Nanobody changes against an Asp23/Gls24 family protein

The target is an Asp23/Gls24 family envelope stress response protein from Streptosporangiales.

Target sequence: MSELAHEIAEVVRRCPDVADLSGGPFGTVATYLPGERVSGVALREDEVEVSVVVQPGRPLPEIADEVRAAVAPLVGDRPVNVHIGGIR

Starting nanobody, numbered sequentially along the chain: EVQLAESGGGLVEPGGSLRLSCAASGRTSSISIMGWGRQAPGKQRELVATITSGGIAFYVDSVKGRFTISRDNAKNTVYLQMNSLKPEDTAVYYCNARTIISGVLRPKSWGQGTQVTVSS

Co-folded model of the target and the binder:
């Protein structure tokens, strides 16, 4: 679980036009581990939620599709929900 | 609902090649990711490769450099070119598709499978 949250964050950061992971407007998208917090990744039993801030340029649906595709192999059959919380 | 039909399996000698095809029908407009899994006797089904509608591919380490996934979006068809086949590749190969509903990538739908046998 803990290594998986970091692995997800790593692949998301490598996606083109992703500027940063973000906990969203209320900081609620996160995975809490002993002594640390992985912002922008909520790793749940029945779904995975990812929240990002993106750079301008490409259509947001294309960026979201790439993030979903990068995360999907890591999380089995769980639904993947991607939020774009802003543009930087 | 999406229906998946695999073809192209068979018996091949080690070092040989096969090309699998999988055609999707039904509600194909929501398909985001297509891919392949495989299941050897007595083992759990494992991921092999996936590809997005934009052509971004993922491969598991055991097949990188030997297998190539490709996709024809107009035909709703995904292909798996399998080269340098090894006996360890012997399995039933299953096509899969994932749809997006309301921005959420849904669990996989699976085909019925096609047998690939690599004789040692």

All structures and effects described here are computed predictions of the binding interface, not measurements.

1. G103T changes a CDR3 glycine whose backbone hydrogen-bonds to target R68. The mutant is predicted to be strongly beneficial and becomes the parent. T103 keeps that bond, hydrogen-bonds to target N81 and pairs backbones with target V82. Threonine favors an extended backbone and offers a hydroxyl, which probably suits this target strand. Binder P107 also gains target P79, while binder T52 and I56 lose their packing.

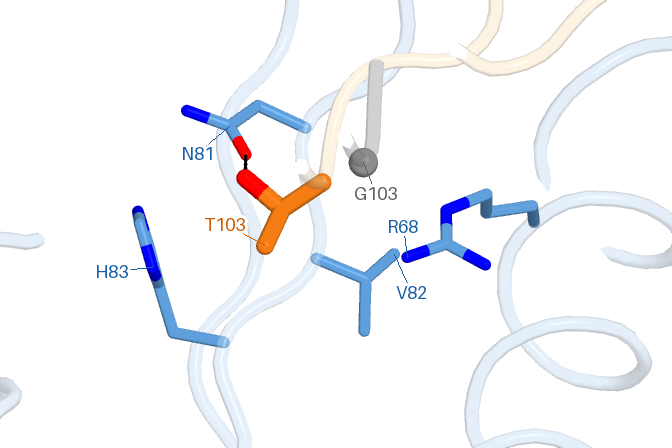
G103T beside target R68, N81, V82 and H83, with the old side chain gray, the new one orange and target residues blue. Only one of the repeated predictions is pictured each time, with dashes for its possible hydrogen bonds; a bond that most other predictions lack is treated as absent in the text.

2. G54T+I100T alters a CDR2 glycine with no steady contact and a CDR3 isoleucine packed against target R68. It comes out ahead in the prediction and is carried forward. T100 still meets R68 and T54 has no steady partner, so the contacts neither explain the gain nor show which change supplies it.

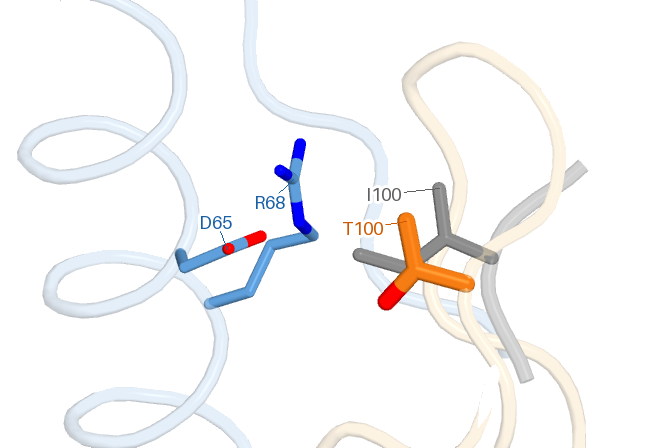
I100T with target D65 and R68.

3. T103L+L105F+K108N changes CDR3 residues that pair with target V82, pair with target V80 and form a salt bridge to target D77, respectively. The prediction is that this is very harmful, and no reliable binding pose emerges. Bulkier side chains may disturb the strand pairing, and asparagine lacks lysine's charge, but these effects cannot be separated.

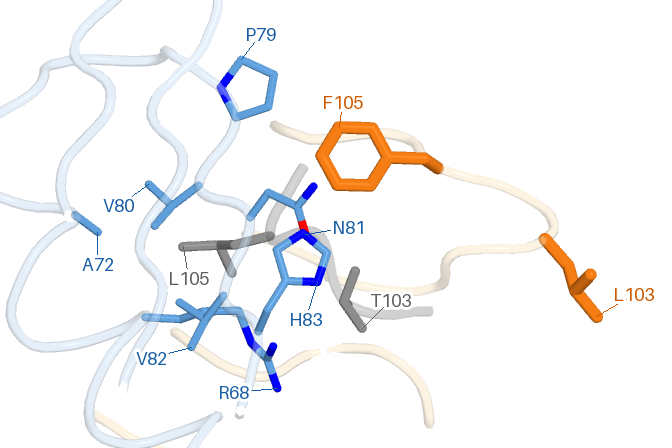
L105F and T103L, overlaid on the parent's pose, with target R68, A72 and P79 to H83.

4. R106Y replaces a CDR3 arginine that only grazes target P79. It is predicted to be neutral, so the parent stays. Y106 finds no steady partner, and binder V104 loses its packing on P79. The arginine probably contributes little here.

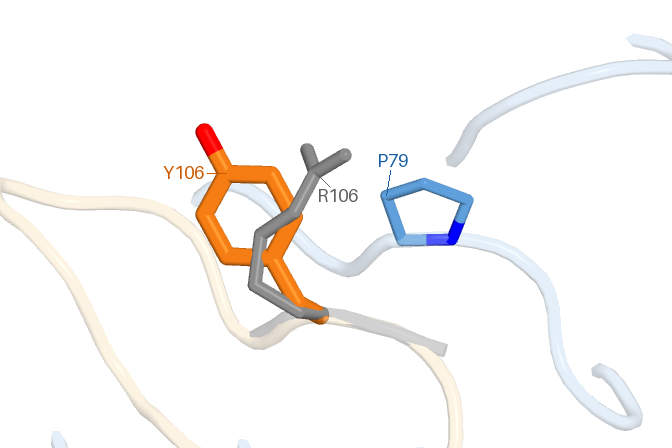
R106Y with target P79.

5. In T103V+K108H, the old threonine bonds to target R68, N81 and V82, and the old lysine to target D77. The mutant falls far behind in the prediction, without a dependable pose. Valine has threonine's shape but no hydroxyl, and histidine is shorter than lysine and mostly uncharged. Either loss of polar chemistry could be responsible.

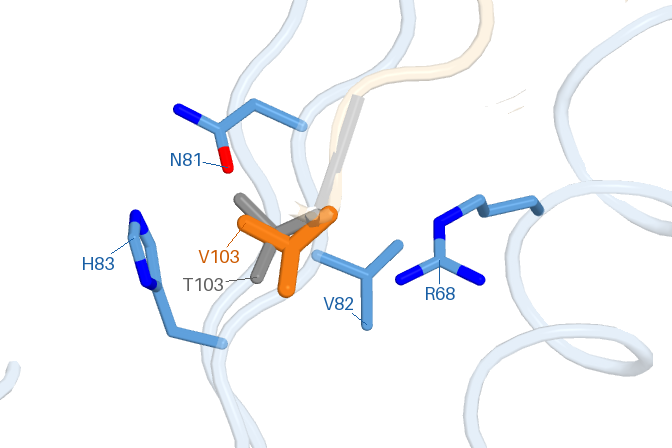
T103V with target R68, N81, V82 and H83.

6. I56Y+S102E+P107I changes I56 in CDR2 and S102 in CDR3, neither in steady contact, and P107, which rests on target P79. Predicted to be helpful, it becomes the parent. Y56 packs against target P16 and E66, E102 brushes target R68, and I107 lies against target D77. Binder I33 gains R68, and framework L47 gains target A72 and P73. Meanwhile, binder R98 loses its bonds to the target G76 and R78 backbone, and binder K108 its backbone bond to D77. Broader packing may outweigh those losses, though no single change can take the credit.

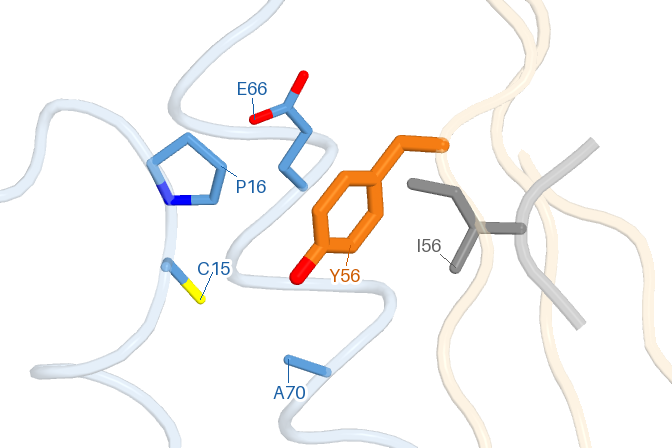
I56Y with target C15, P16, E66 and A70.

7. F58E+R98N replaces a CDR2 phenylalanine packed on target V11, A70 and P73, and a CDR3 arginine that now just skims target A72 and G76. This is predicted to be highly deleterious, and the model cannot place the binder with confidence. Putting a charge on that nonpolar patch is a likely cost, although R98N may contribute.

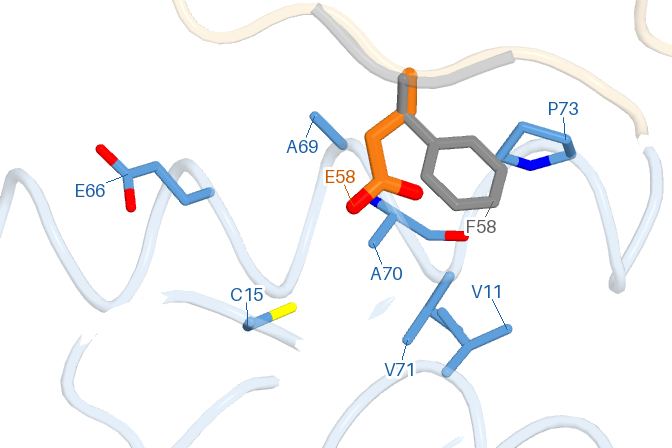
F58E, overlaid on the parent's pose, with target residues including V11, A70 and P73.

8. R106Y is tried on the current parent, where the arginine packs against target P79. The change is predicted to be harmless but brings no gain, and it is not kept. Tyrosine packs on the same proline, suggesting that either long side chain can cover it.

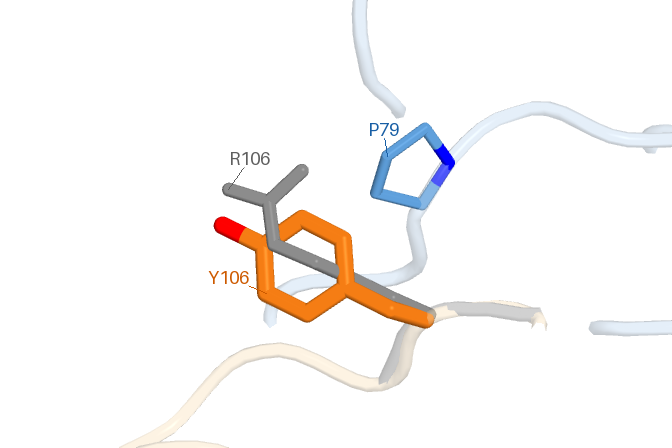
R106Y with target P79.

9. R98H+R106Y+K108I combines changes at R98, lightly touching target A72 and G76, at R106, on target P79, and at K108, now without a steady partner. In the prediction it comes out far behind. H98 grazes A72, Y106 packs on target R68 and P79, and I108 on P79. Framework R45 gains a salt bridge to target D77, but binder T100 loses R68, and binder T103 loses its bonds to R68 and target N81. The added contacts seem to come at the expense of more valuable ones.

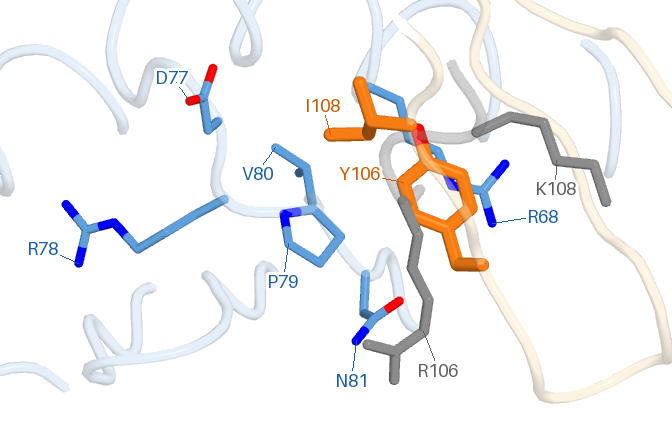
R106Y and K108I, with the parent overlaid on the mutant's pose, beside target R68 and D77 to N81.

10. R98H alone tests the arginine at the margin of target A72 and G76. It is predicted to be harmful, though less so than the preceding mutant. H98 barely reaches A72, and binder L105 stops packing on target V80. Arginine may therefore help position CDR3 despite making little direct contact.

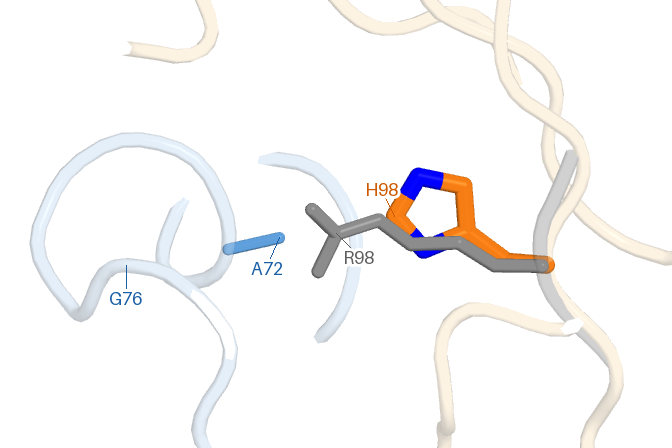
R98H with target A72 and G76.

11. I33L+Y56V+T100F changes CDR1's I33, against target R68 and A69, along with Y56, against target P16 and E66, and T100, against R68. The predicted effect is severely deleterious, with no trustworthy pose. Valine may be too short to replace the tyrosine, or phenylalanine too large beside R68.

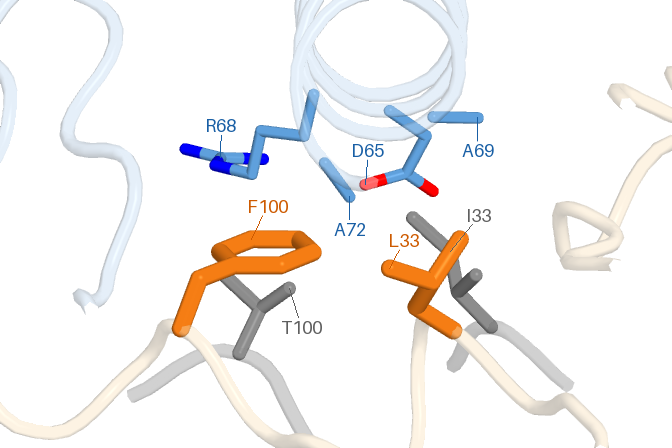
I33L and T100F with target D65, R68, A69 and A72.

12. T52V+L105N alters a CDR2 threonine lying on target D65 and E66, and a leucine that packs on target R68 and V80 while pairing with V80's backbone. It trails the parent by a wide margin in the prediction. V52 keeps the same partners, and binder V60 gains target P73. N105 retains R68 and the backbone bond but no longer packs on V80. That lost hydrophobic contact is a plausible cause, though T52V is not tested alone.

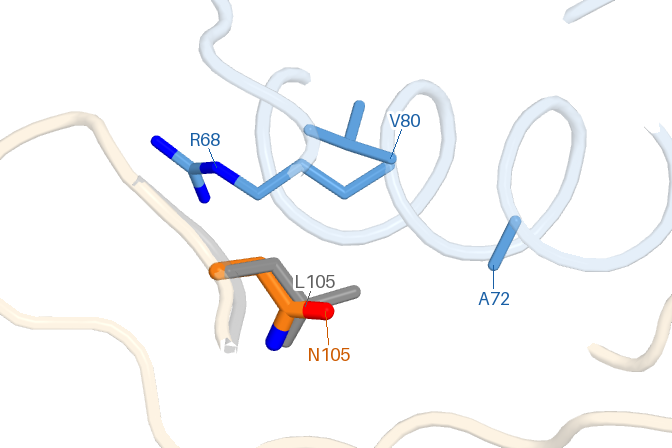
L105N with target R68, A72 and V80.

13. S53K changes a CDR2 serine with no steady target contact. The predicted effect is neutral, and the parent is unchanged. Lysine finds no partner either, probably remaining in solvent.

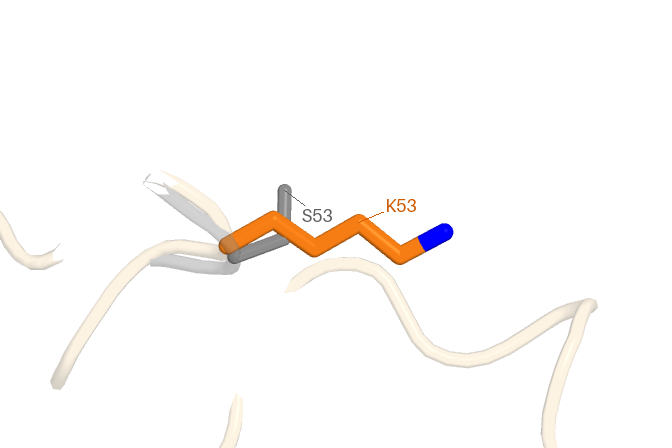
S53K, with no target residue near enough to be drawn.

14. Y56I+T103D replaces the tyrosine on target P16 and E66, and the threonine that bonds to target R68, N81 and V82 and now also packs on target H83. The pair is predicted to be very harmful, leaving the pose uncertain. Isoleucine made no steady contact at 56 just before tyrosine was introduced, and aspartate generally fits strands poorly, so both may cost something.

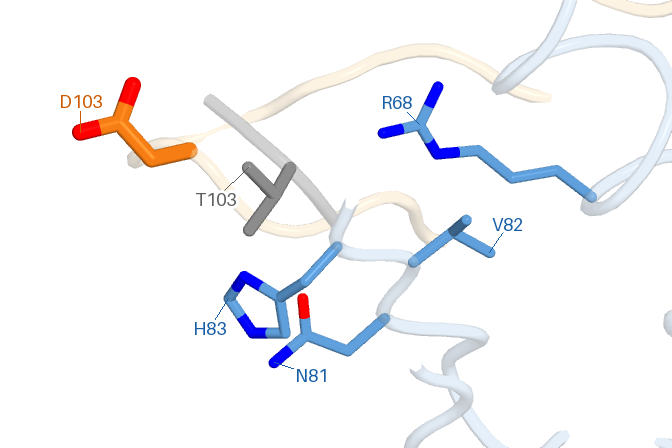
T103D, overlaid on the parent's pose, with target R68, N81, V82 and H83.

15. T54K+T100R changes T54, which in this parent packs against and hydrogen-bonds to target E62, and T100, which touches target R68. The mutant comes out far behind in the prediction and has no convincing pose. Arginine could crowd and repel R68, while lysine may be too long to reproduce the bond to E62.

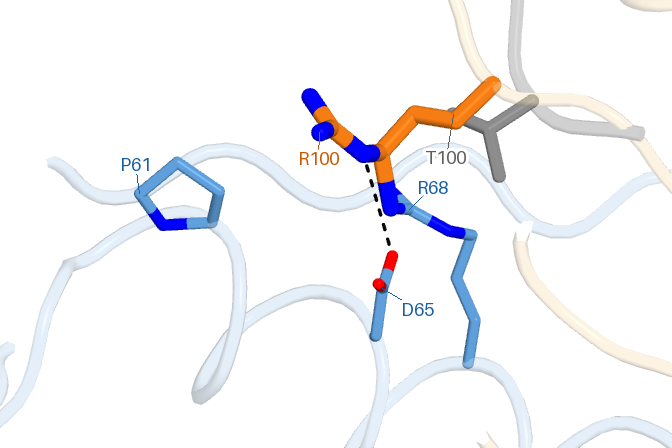
T100R with target P61, D65 and R68.

16. T50I changes a CDR2 threonine that hydrogen-bonds to the backbone of target A69 and packs on A69 and P73. This single change is predicted to be strongly deleterious, and no reliable pose is found. Isoleucine removes the hydroxyl and adds bulk, suggesting that this spot on the target helix needs a small hydrogen-bonding side chain.

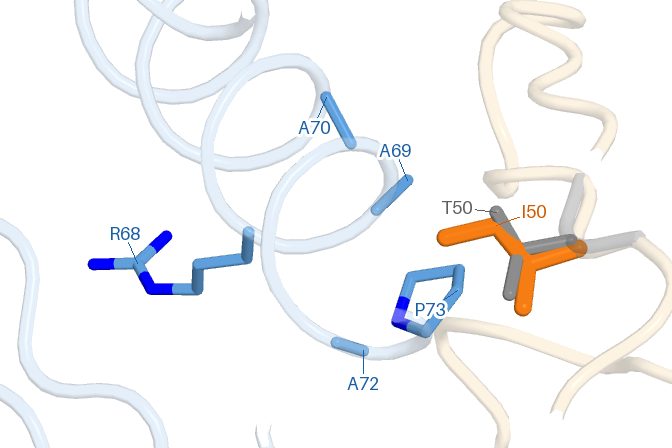
T50I, overlaid on the parent's pose, with target R68, A69, A70, A72 and P73.

17. I33L alone changes the isoleucine against target R68 and A69. It is predicted to be harmless, with no advantage, and is not adopted. L33 touches only A69, which binder Y56 gains and binder T50 stops packing against. This tolerance suggests that mutant 11 suffers from its other changes or from the combination.

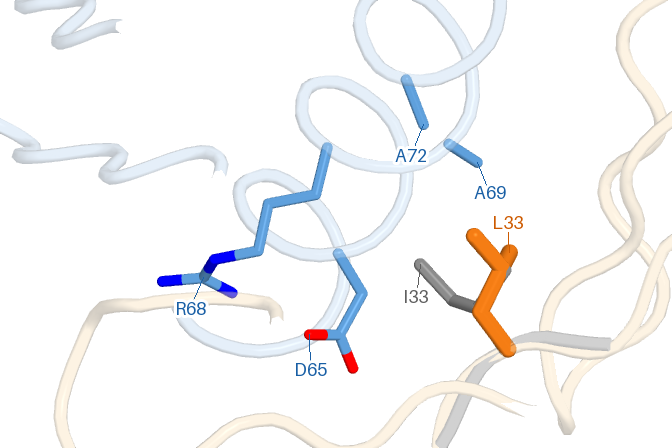
I33L with target D65, R68, A69 and A72.

The best design is mutant 6, carrying G54T+I56Y+I100T+S102E+G103T+P107I. It comes out far ahead of the start in the prediction, with a confidently modelled interface.

Final sequence: EVQLAESGGGLVEPGGSLRLSCAASGRTSSISIMGWGRQAPGKQRELVATITSTGYAFYVDSVKGRFTISRDNAKNTVYLQMNSLKPEDTAVYYCNARTTIETVLRIKSWGQGTQVTVSS

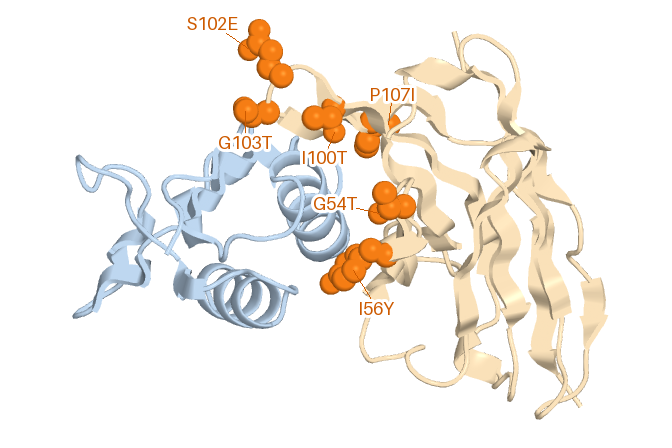
The final complex, with the target pale blue, the binder pale orange and side chains that differ from the start as orange spheres.

The predictions favor a binder that pairs CDR3 with the target's V80 to H83 strand while covering its E62 to P73 helix. The clearest preferences are for threonine at binder position 103, bonding to target N81 and V82, and at 50, bonding to target A69. Arginine is also preferred over histidine at 98. Evidence from combined changes supports leucine at binder 105 against target V80, phenylalanine at 58 on target V11, A70 and P73, and tyrosine at 56 against target P16 and E66. It also supports modest side chains at binder 54 and 100, beside target E62 and R68.

Binder positions 33, 53 and 106 tolerate the substitutions tried. The predictions argue against removing the hydroxyl at 50 or 103 and, less certainly, against putting polar or charged groups at 58 or 105, or placing bulk or positive charge at 100.